The target is the phage PhiH1 repressor protein, from Halobacteria.

Target sequence: MTQMRRMGRWMYTVDERILEHLSEEAWASPSTMEAESEFQQLGADSEYIEQRCGQLVERELVAPIINGGRMYEITRWGLAYLRGDLDASHLQKWGRY

Starting binder: NFPPGMSPREVKRQTKIRNLESDIRTLTQLLKEEAGKSKPYRIAAAKKELAIAKRALAAARAQ

The predicted pose of the binder on its target:
Amino acid sequence: MTQMRRMGRWMYTVDERILEHLSEEAWASPSTMEAESEFQQLGADSEYIEQRCGQLVERELVAPIINGGRMYEITRWGLAYLRGDLDASHLQKWGRY
Amino acid sequence: NFPPGMSPREVKRQTKIRNLESDIRTLTQLLKEEAGKSKPYRIAAAKKELAIAKRALAAARAQ
Repeated sequence: MTQMRRMGRWMYTVDERILEHLSEEAWASPSTMEAESEFQQLGADSEYIEQRCGQLVERELVAPIINGGRMYEITRWGLAYLRGDLDASHLQKWGRY
Repeated sequence: NFPPGMSPREVKRQTKIRNLESDIRTLTQLLKEEAGKSKPYRIAAAKKELAIAKRALAAARAQ
């Protein structure tokens, strides 16, 4: 049974879809995510997905597989979030307030 | 740069093509450099992503 996720106020629906996608697929880029039907249903283009991937990287929920690259994998913290084991409201960066 | 007067739809299509071509180059180089060096799950992930990128590229070009 899926635990209730504890979203941060900084998060959008596309962020959860990115995390879910990366938990199911080991790697993905914003371009290949944009091509998937669930991202198209959200109206999320690759530019928006890339912006959100940057926010997820800043909070250590995803990581680029190559330094400076455009392909991402989910971290153990991202997996913990999806399980309801991490409160994303505590994943704040200096300067966002 | 895209030609002046190109429709927003065509600009978006060409941008998608360019990004997918870049993704394919990156994955192809990664597979070359990591052959025999990386854990099997990294190689399998790269191959899967490459196949997805190639399919998306073909679809974008067909429009």

All structures and effects on binding are computed rather than measured.

## Candidate 1: positions 47 and 49

The starting binder, the first template, receives Lys47→Glu and Glu49→Thr. On its second helix, Lys47 has no lasting contact, while Glu49 touches target Ala28, Thr32 and Met71 and hydrogen-bonds to Thr32 and the Ser29 backbone.

Predicted affinity rises sharply, and this becomes the template. Glu47 stays free, while Thr49 rests on target Thr32 and hydrogen-bonds to the Trp27 backbone. A short, neutral side chain may suit this spot near the target's acidic Glu25, though neither mutation is tested alone.

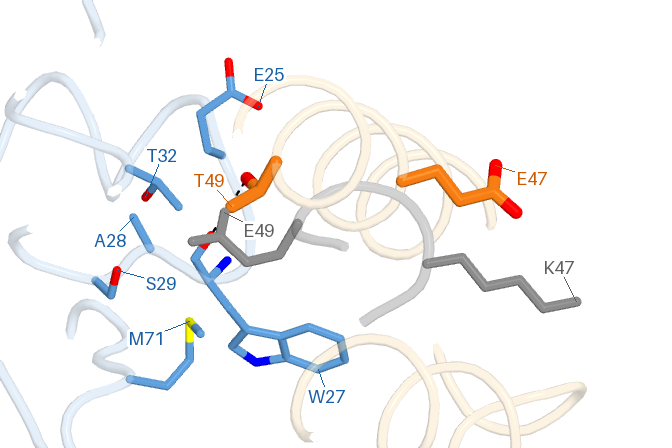
Glu49→Thr and Lys47→Glu with target Trp27, Ser29 and Thr32; old side chains are gray, new ones orange and target residues blue. Throughout, dashed lines are the polar contacts of just the one model drawn; the text follows the consensus of the predictions, so the two can differ.

## Candidate 2: positions 20 and 23

Leu20→Gly and Asp23→Leu alter the first helix. Leu20 lies against target Ser31; Asp23 hydrogen-bonds to target Ser29, forms a salt bridge with Arg70 and touches Met71.

The pair is predicted to diminish binding greatly, and no reliable complex emerges. Leucine cannot reproduce aspartate's polar bonds, and glycine probably weakens both packing and helix.

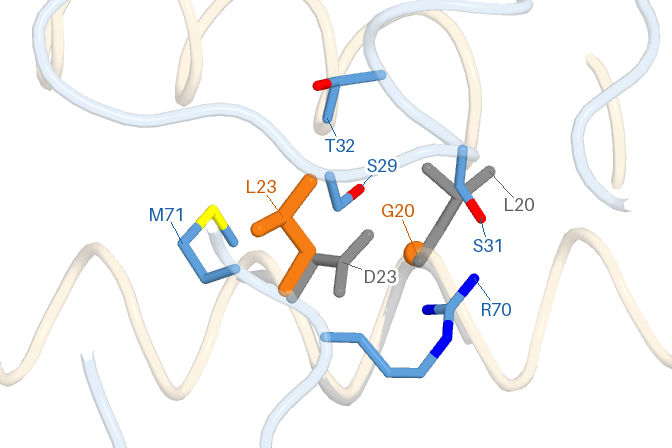
Asp23→Leu and Leu20→Gly overlaid on the template's pose, with target Ser29, Ser31 and Arg70.

## Candidate 3: positions 30 and 45

Leu30→Glu replaces a residue touching target Trp27 and Ile65, and Ala45→Glu one touching target Glu25.

This is a far poorer predicted binder, with an uncertain placement. One new carboxylate would face hydrophobic side chains and the other a like charge; either could be costly.

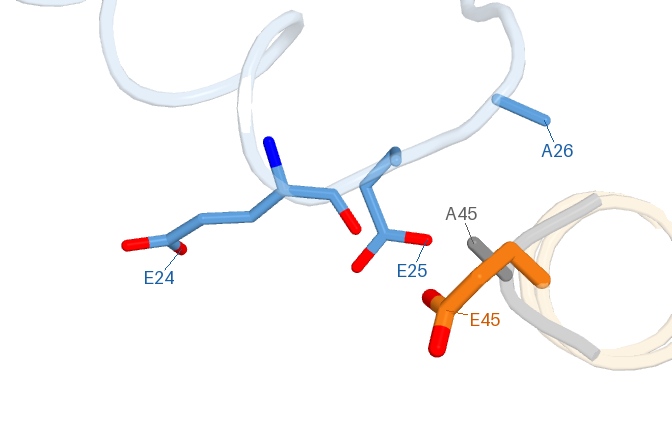
Ala45→Glu with target Glu24, Glu25 and Ala26.

## Candidate 4: positions 27 and 31

Leu27→Asp and Leu31→Asp change neighboring turns of the first helix. Leu27 meets target Met71, whereas Leu31 has no persistent partner.

Predicted affinity falls steeply, leaving the binder's position unresolved. Aspartate is a poor match for methionine's nonpolar surface, and two of them may also destabilize the helix.

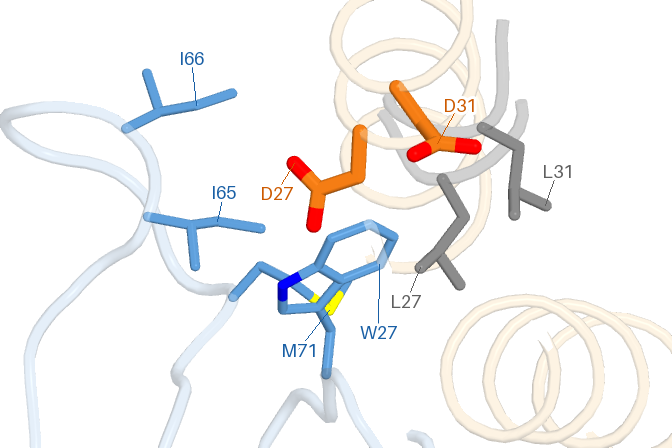
Leu27→Asp and Leu31→Asp overlaid on the template's pose, with target Trp27 and Met71.

## Candidate 5: positions 45 and 49

Ala45→Gly removes the methyl group beside target Glu25. Thr49→Glu restores the original residue in place of the threonine that contacts target Thr32 and the Trp27 backbone.

The candidate is predicted to bind worse. Gly45 only grazes target Glu25. Glu49 hydrogen-bonds to target Thr32 but lacks the Trp27 bond and sits close to Glu25, suggesting that repulsion contributes.

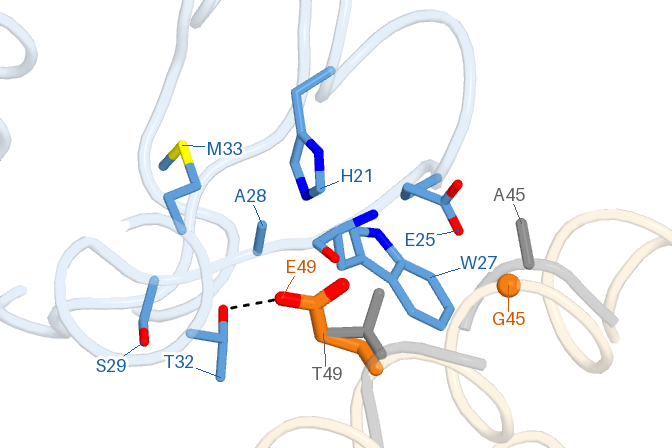
Thr49→Glu and Ala45→Gly with target Glu25, Trp27, Ala28 and Thr32.

## Candidate 6: positions 23 and 49

Asp23→Ile and Thr49→Leu make two polar sites hydrophobic. The old residues bond to target Ser29 and Arg70, and to the target's Trp27 backbone, respectively.

Binding is predicted to be much worse, with no dependable arrangement. Neither new side chain can hydrogen-bond, so both helices probably lose an anchor.

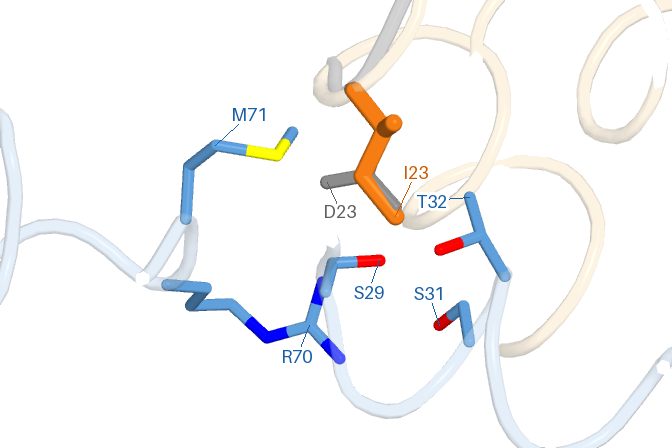
Asp23→Ile overlaid on the template's pose, with target Ser29, Arg70 and Met71.

## Candidate 7: positions 49 and 53

Thr49→Phe and Ala53→Trp put aromatic rings on the second helix. Thr49 contacts target Trp27 and Thr32, and Ala53 just brushes Thr32.

Predicted affinity drops a long way, and the complex is poorly defined. The rings may be too bulky for this close approach, and threonine's hydroxyl is gone.

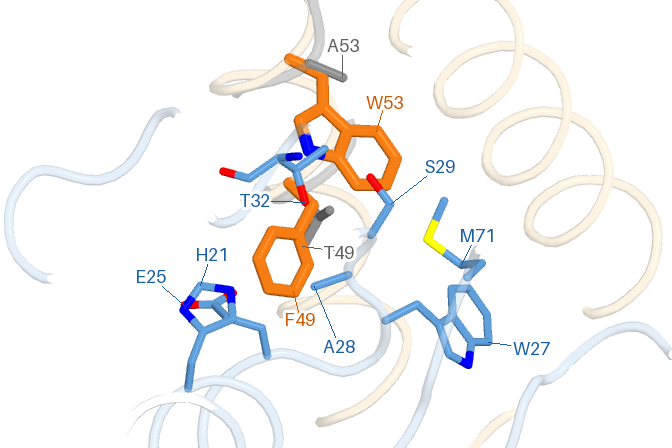
Thr49→Phe and Ala53→Trp overlaid on the template's pose, with target Trp27, Ser29 and Thr32.

## Candidate 8: positions 23 and 42

Asp23→Trp and Arg42→His replace residues that form salt bridges with target Arg70 and Glu73, respectively.

The result is a much poorer predicted binder that finds no convincing position. Tryptophan is large and uncharged, and histidine is shorter than arginine and mostly neutral, so both bridges are probably lost.

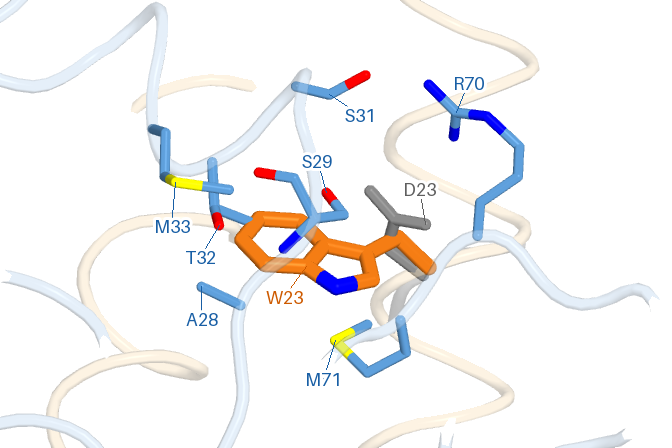
Asp23→Trp overlaid on the template's pose, with target Ser29, Arg70 and Met71.

## Candidate 9: positions 45 and 53

Ala45→Ser adds a hydroxyl next to target Glu25, and Ala53→Arg lengthens a side chain that grazes target Thr32.

Together they are predicted to diminish binding severely, and the docking becomes uncertain. As with tryptophan earlier, position 53 may lack room, although serine's weaker preference for helices could also matter.

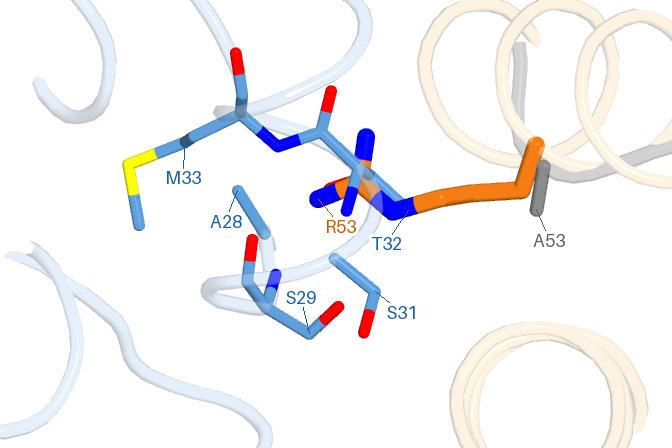
Ala53→Arg overlaid on the template's pose, with target Ser29, Ser31 and Thr32.

## Candidate 10: positions 23 and 26

Asp23→Leu returns, now with Thr26→Leu. Asp23 bonds to target Ser29 and Arg70, while Thr26 lightly touches target Ile66.

Predicted affinity again falls heavily, without a trustworthy pose. Any hydrophobic gain near target Ile66 apparently cannot make up for aspartate's polar bonds.

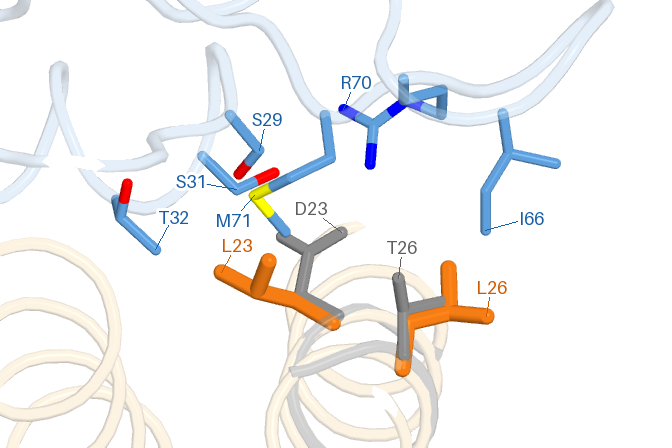
Asp23→Leu and Thr26→Leu overlaid on the template's pose, with target Ser29, Ile66 and Arg70.

## Candidate 11: positions 16 and 34

Lys16→Ile replaces the salt-bridge partner of the target's Glu34. Glu34→Gln neutralizes the binder's own Glu34, which skims target Trp27.

This candidate is predicted to bind far worse. Ile16 hardly reaches target Glu34, and Gln34 has no stable contact. Binder Leu30 picks up target Ile66, but Asn19 loses its packing and Asp23 its salt bridge with target Arg70, and Thr49 leaves target Thr32. The mutations seem to loosen the wider interface.

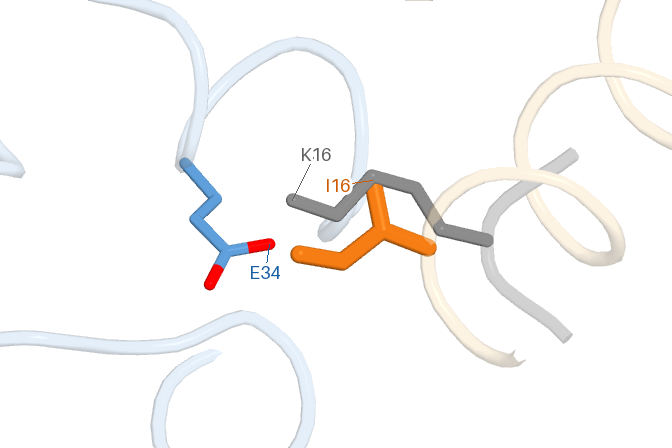
Lys16→Ile with target Glu34.

## Candidate 12: positions 23 and 27

Asp23→Glu lengthens the partner of target Ser29 and Arg70, and Leu27→Val shortens the residue against target Met71.

Though conservative, the mutations give a far poorer predicted binder with no settled orientation. Charge and hydrophobicity are preserved, so side-chain length or shape probably matters at one or both sites.

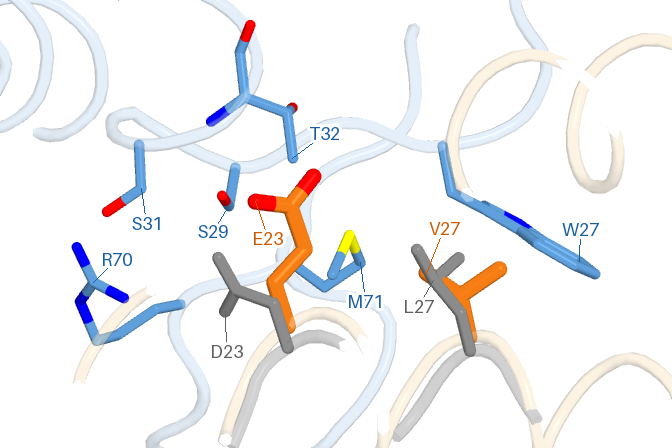
Asp23→Glu and Leu27→Val overlaid on the template's pose, with target Ser29, Arg70 and Met71.

## Candidate 13: positions 16 and 23

Lys16→Tyr and Asp23→Asn remove the charges paired with target Glu34 and Arg70.

Predicted affinity falls, and the binder docks differently. Tyr16 has no regular partner, while Asn23 touches target Ile66 and Asn67, hydrogen-bonding to the latter's side chain and backbone. The two salt bridges may help to select the template's orientation.

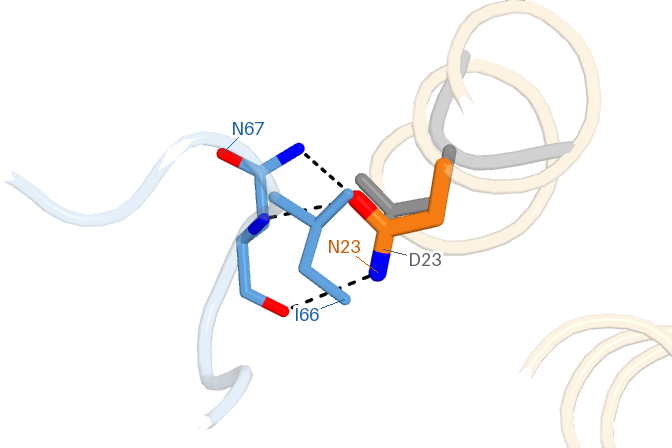
Asp23→Asn with target Ile66 and Asn67, the template overlaid on the new pose.

## Candidate 14: positions 20 and 23

Leu20→Tyr enlarges the residue on target Ser31, and Asp23→Pro replaces the one bonded to target Ser29 and Arg70.

The candidate is predicted to bind much worse, and its placement is unreliable. Proline forfeits those bonds and probably distorts the helix, obscuring any effect of tyrosine.

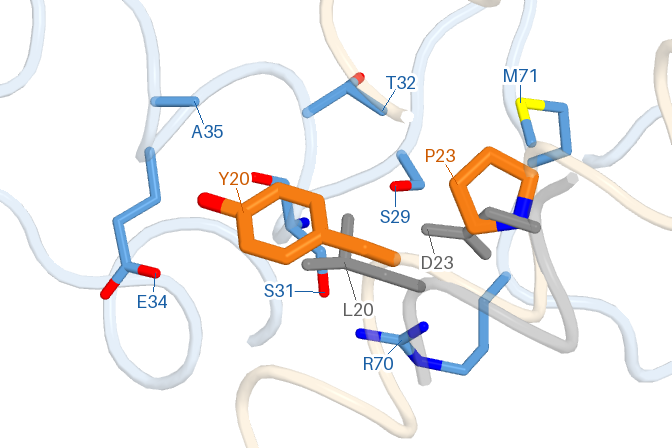
Asp23→Pro and Leu20→Tyr overlaid on the template's pose, with target Ser29, Ser31 and Arg70.

## Candidate 15: positions 30 and 45

Leu30→Arg changes the residue against target Trp27 and Ile65, and Ala45→Leu enlarges the one against target Glu25.

The pair is predicted to boost binding, giving a new template. Arg30 keeps both contacts and adds a hydrogen bond to the target's Ile65 backbone. Leu45 covers target Glu25 and Ala26, and binder Thr26 now packs against target Ile66. Unlike the glutamates tried here, these side chains seem to extend the interface without adding negative charge.

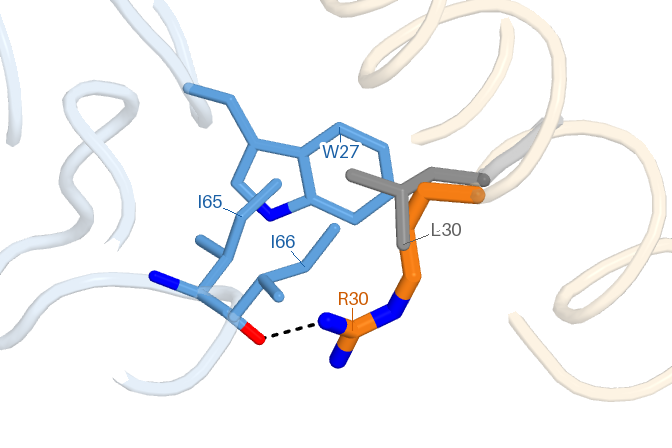
Leu30→Arg with target Trp27, Ile65 and Ile66.

## Candidate 16: positions 41 and 56

Tyr41→Lys and Ala56→Ser lie on the second helix. Tyr41 has no consistent contact, and Ala56 only brushes target Ala35.

Predicted affinity rises, and both mutations join the template. Lys41 remains free and Ser56 still only brushes target Ala35, though binder Arg42 gains a contact with target Ala26. The mutated residues' own contacts do not explain the gain.

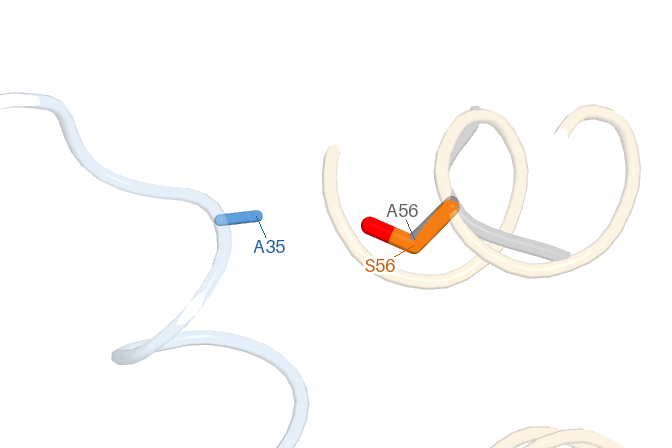
Ala56→Ser with target Ala35.

## Candidate 17: positions 19 and 34

Asn19→Leu and Glu34→Ser replace binder residues that now rest against target Arg70 and Trp27, respectively.

This is a far poorer predicted binder. Leu19 still meets target Arg70, but Ser34 scarcely reaches Trp27. Reduced cover of the tryptophan, or a nonpolar group beside the arginine, may contribute.

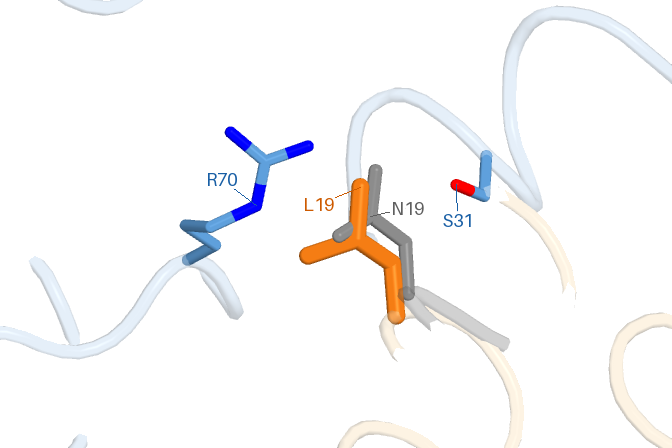
Asn19→Leu with target Ser31 and Arg70.

## What the predictions favor

The best design is candidate 16, predicted to bind far better than the start. It carries Leu30→Arg, Tyr41→Lys, Ala45→Leu, Lys47→Glu, Glu49→Thr and Ala56→Ser.

Final binder: NFPPGMSPREVKRQTKIRNLESDIRTLTQRLKEEAGKSKPKRIALAEKTLAIAKRSLAAARAQ

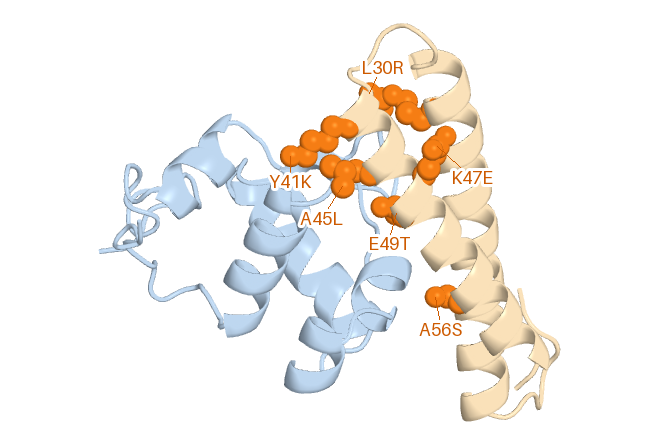
The final complex, with the target pale blue, the binder pale orange and side chains that differ from the start as orange spheres.

Because mutations come in pairs, preferences at single positions are inferences. The predictions favor complementary charges: binder Lys16, Asp23, Arg42 and Lys48 pair with target Glu34, Arg70, Glu73 and Glu25, respectively. Asp23 also hydrogen-bonds to target Ser29, and every candidate replacing it fares worse, even with glutamate or asparagine.

They also favor close packing. Binder Leu27, Arg30, Glu34 and Ala46 surround target Trp27, while Thr26 and Leu27 cover Met71. Binder Asn19, Leu20 and Ile52 meet target Arg70, Ser31 and Thr32, and Leu45 lies across target Glu25 and Ala26. The target's backbone offers hydrogen bonds to a long donor at binder position 30 and a small hydroxyl-bearing residue at 49.

The predictions disfavor acidic residues at binder positions 27, 30, 45 and 49, bulky ones at 49 and 53, glycine or proline within the contacting helices, and giving up a salt bridge for a hydrophobic side chain.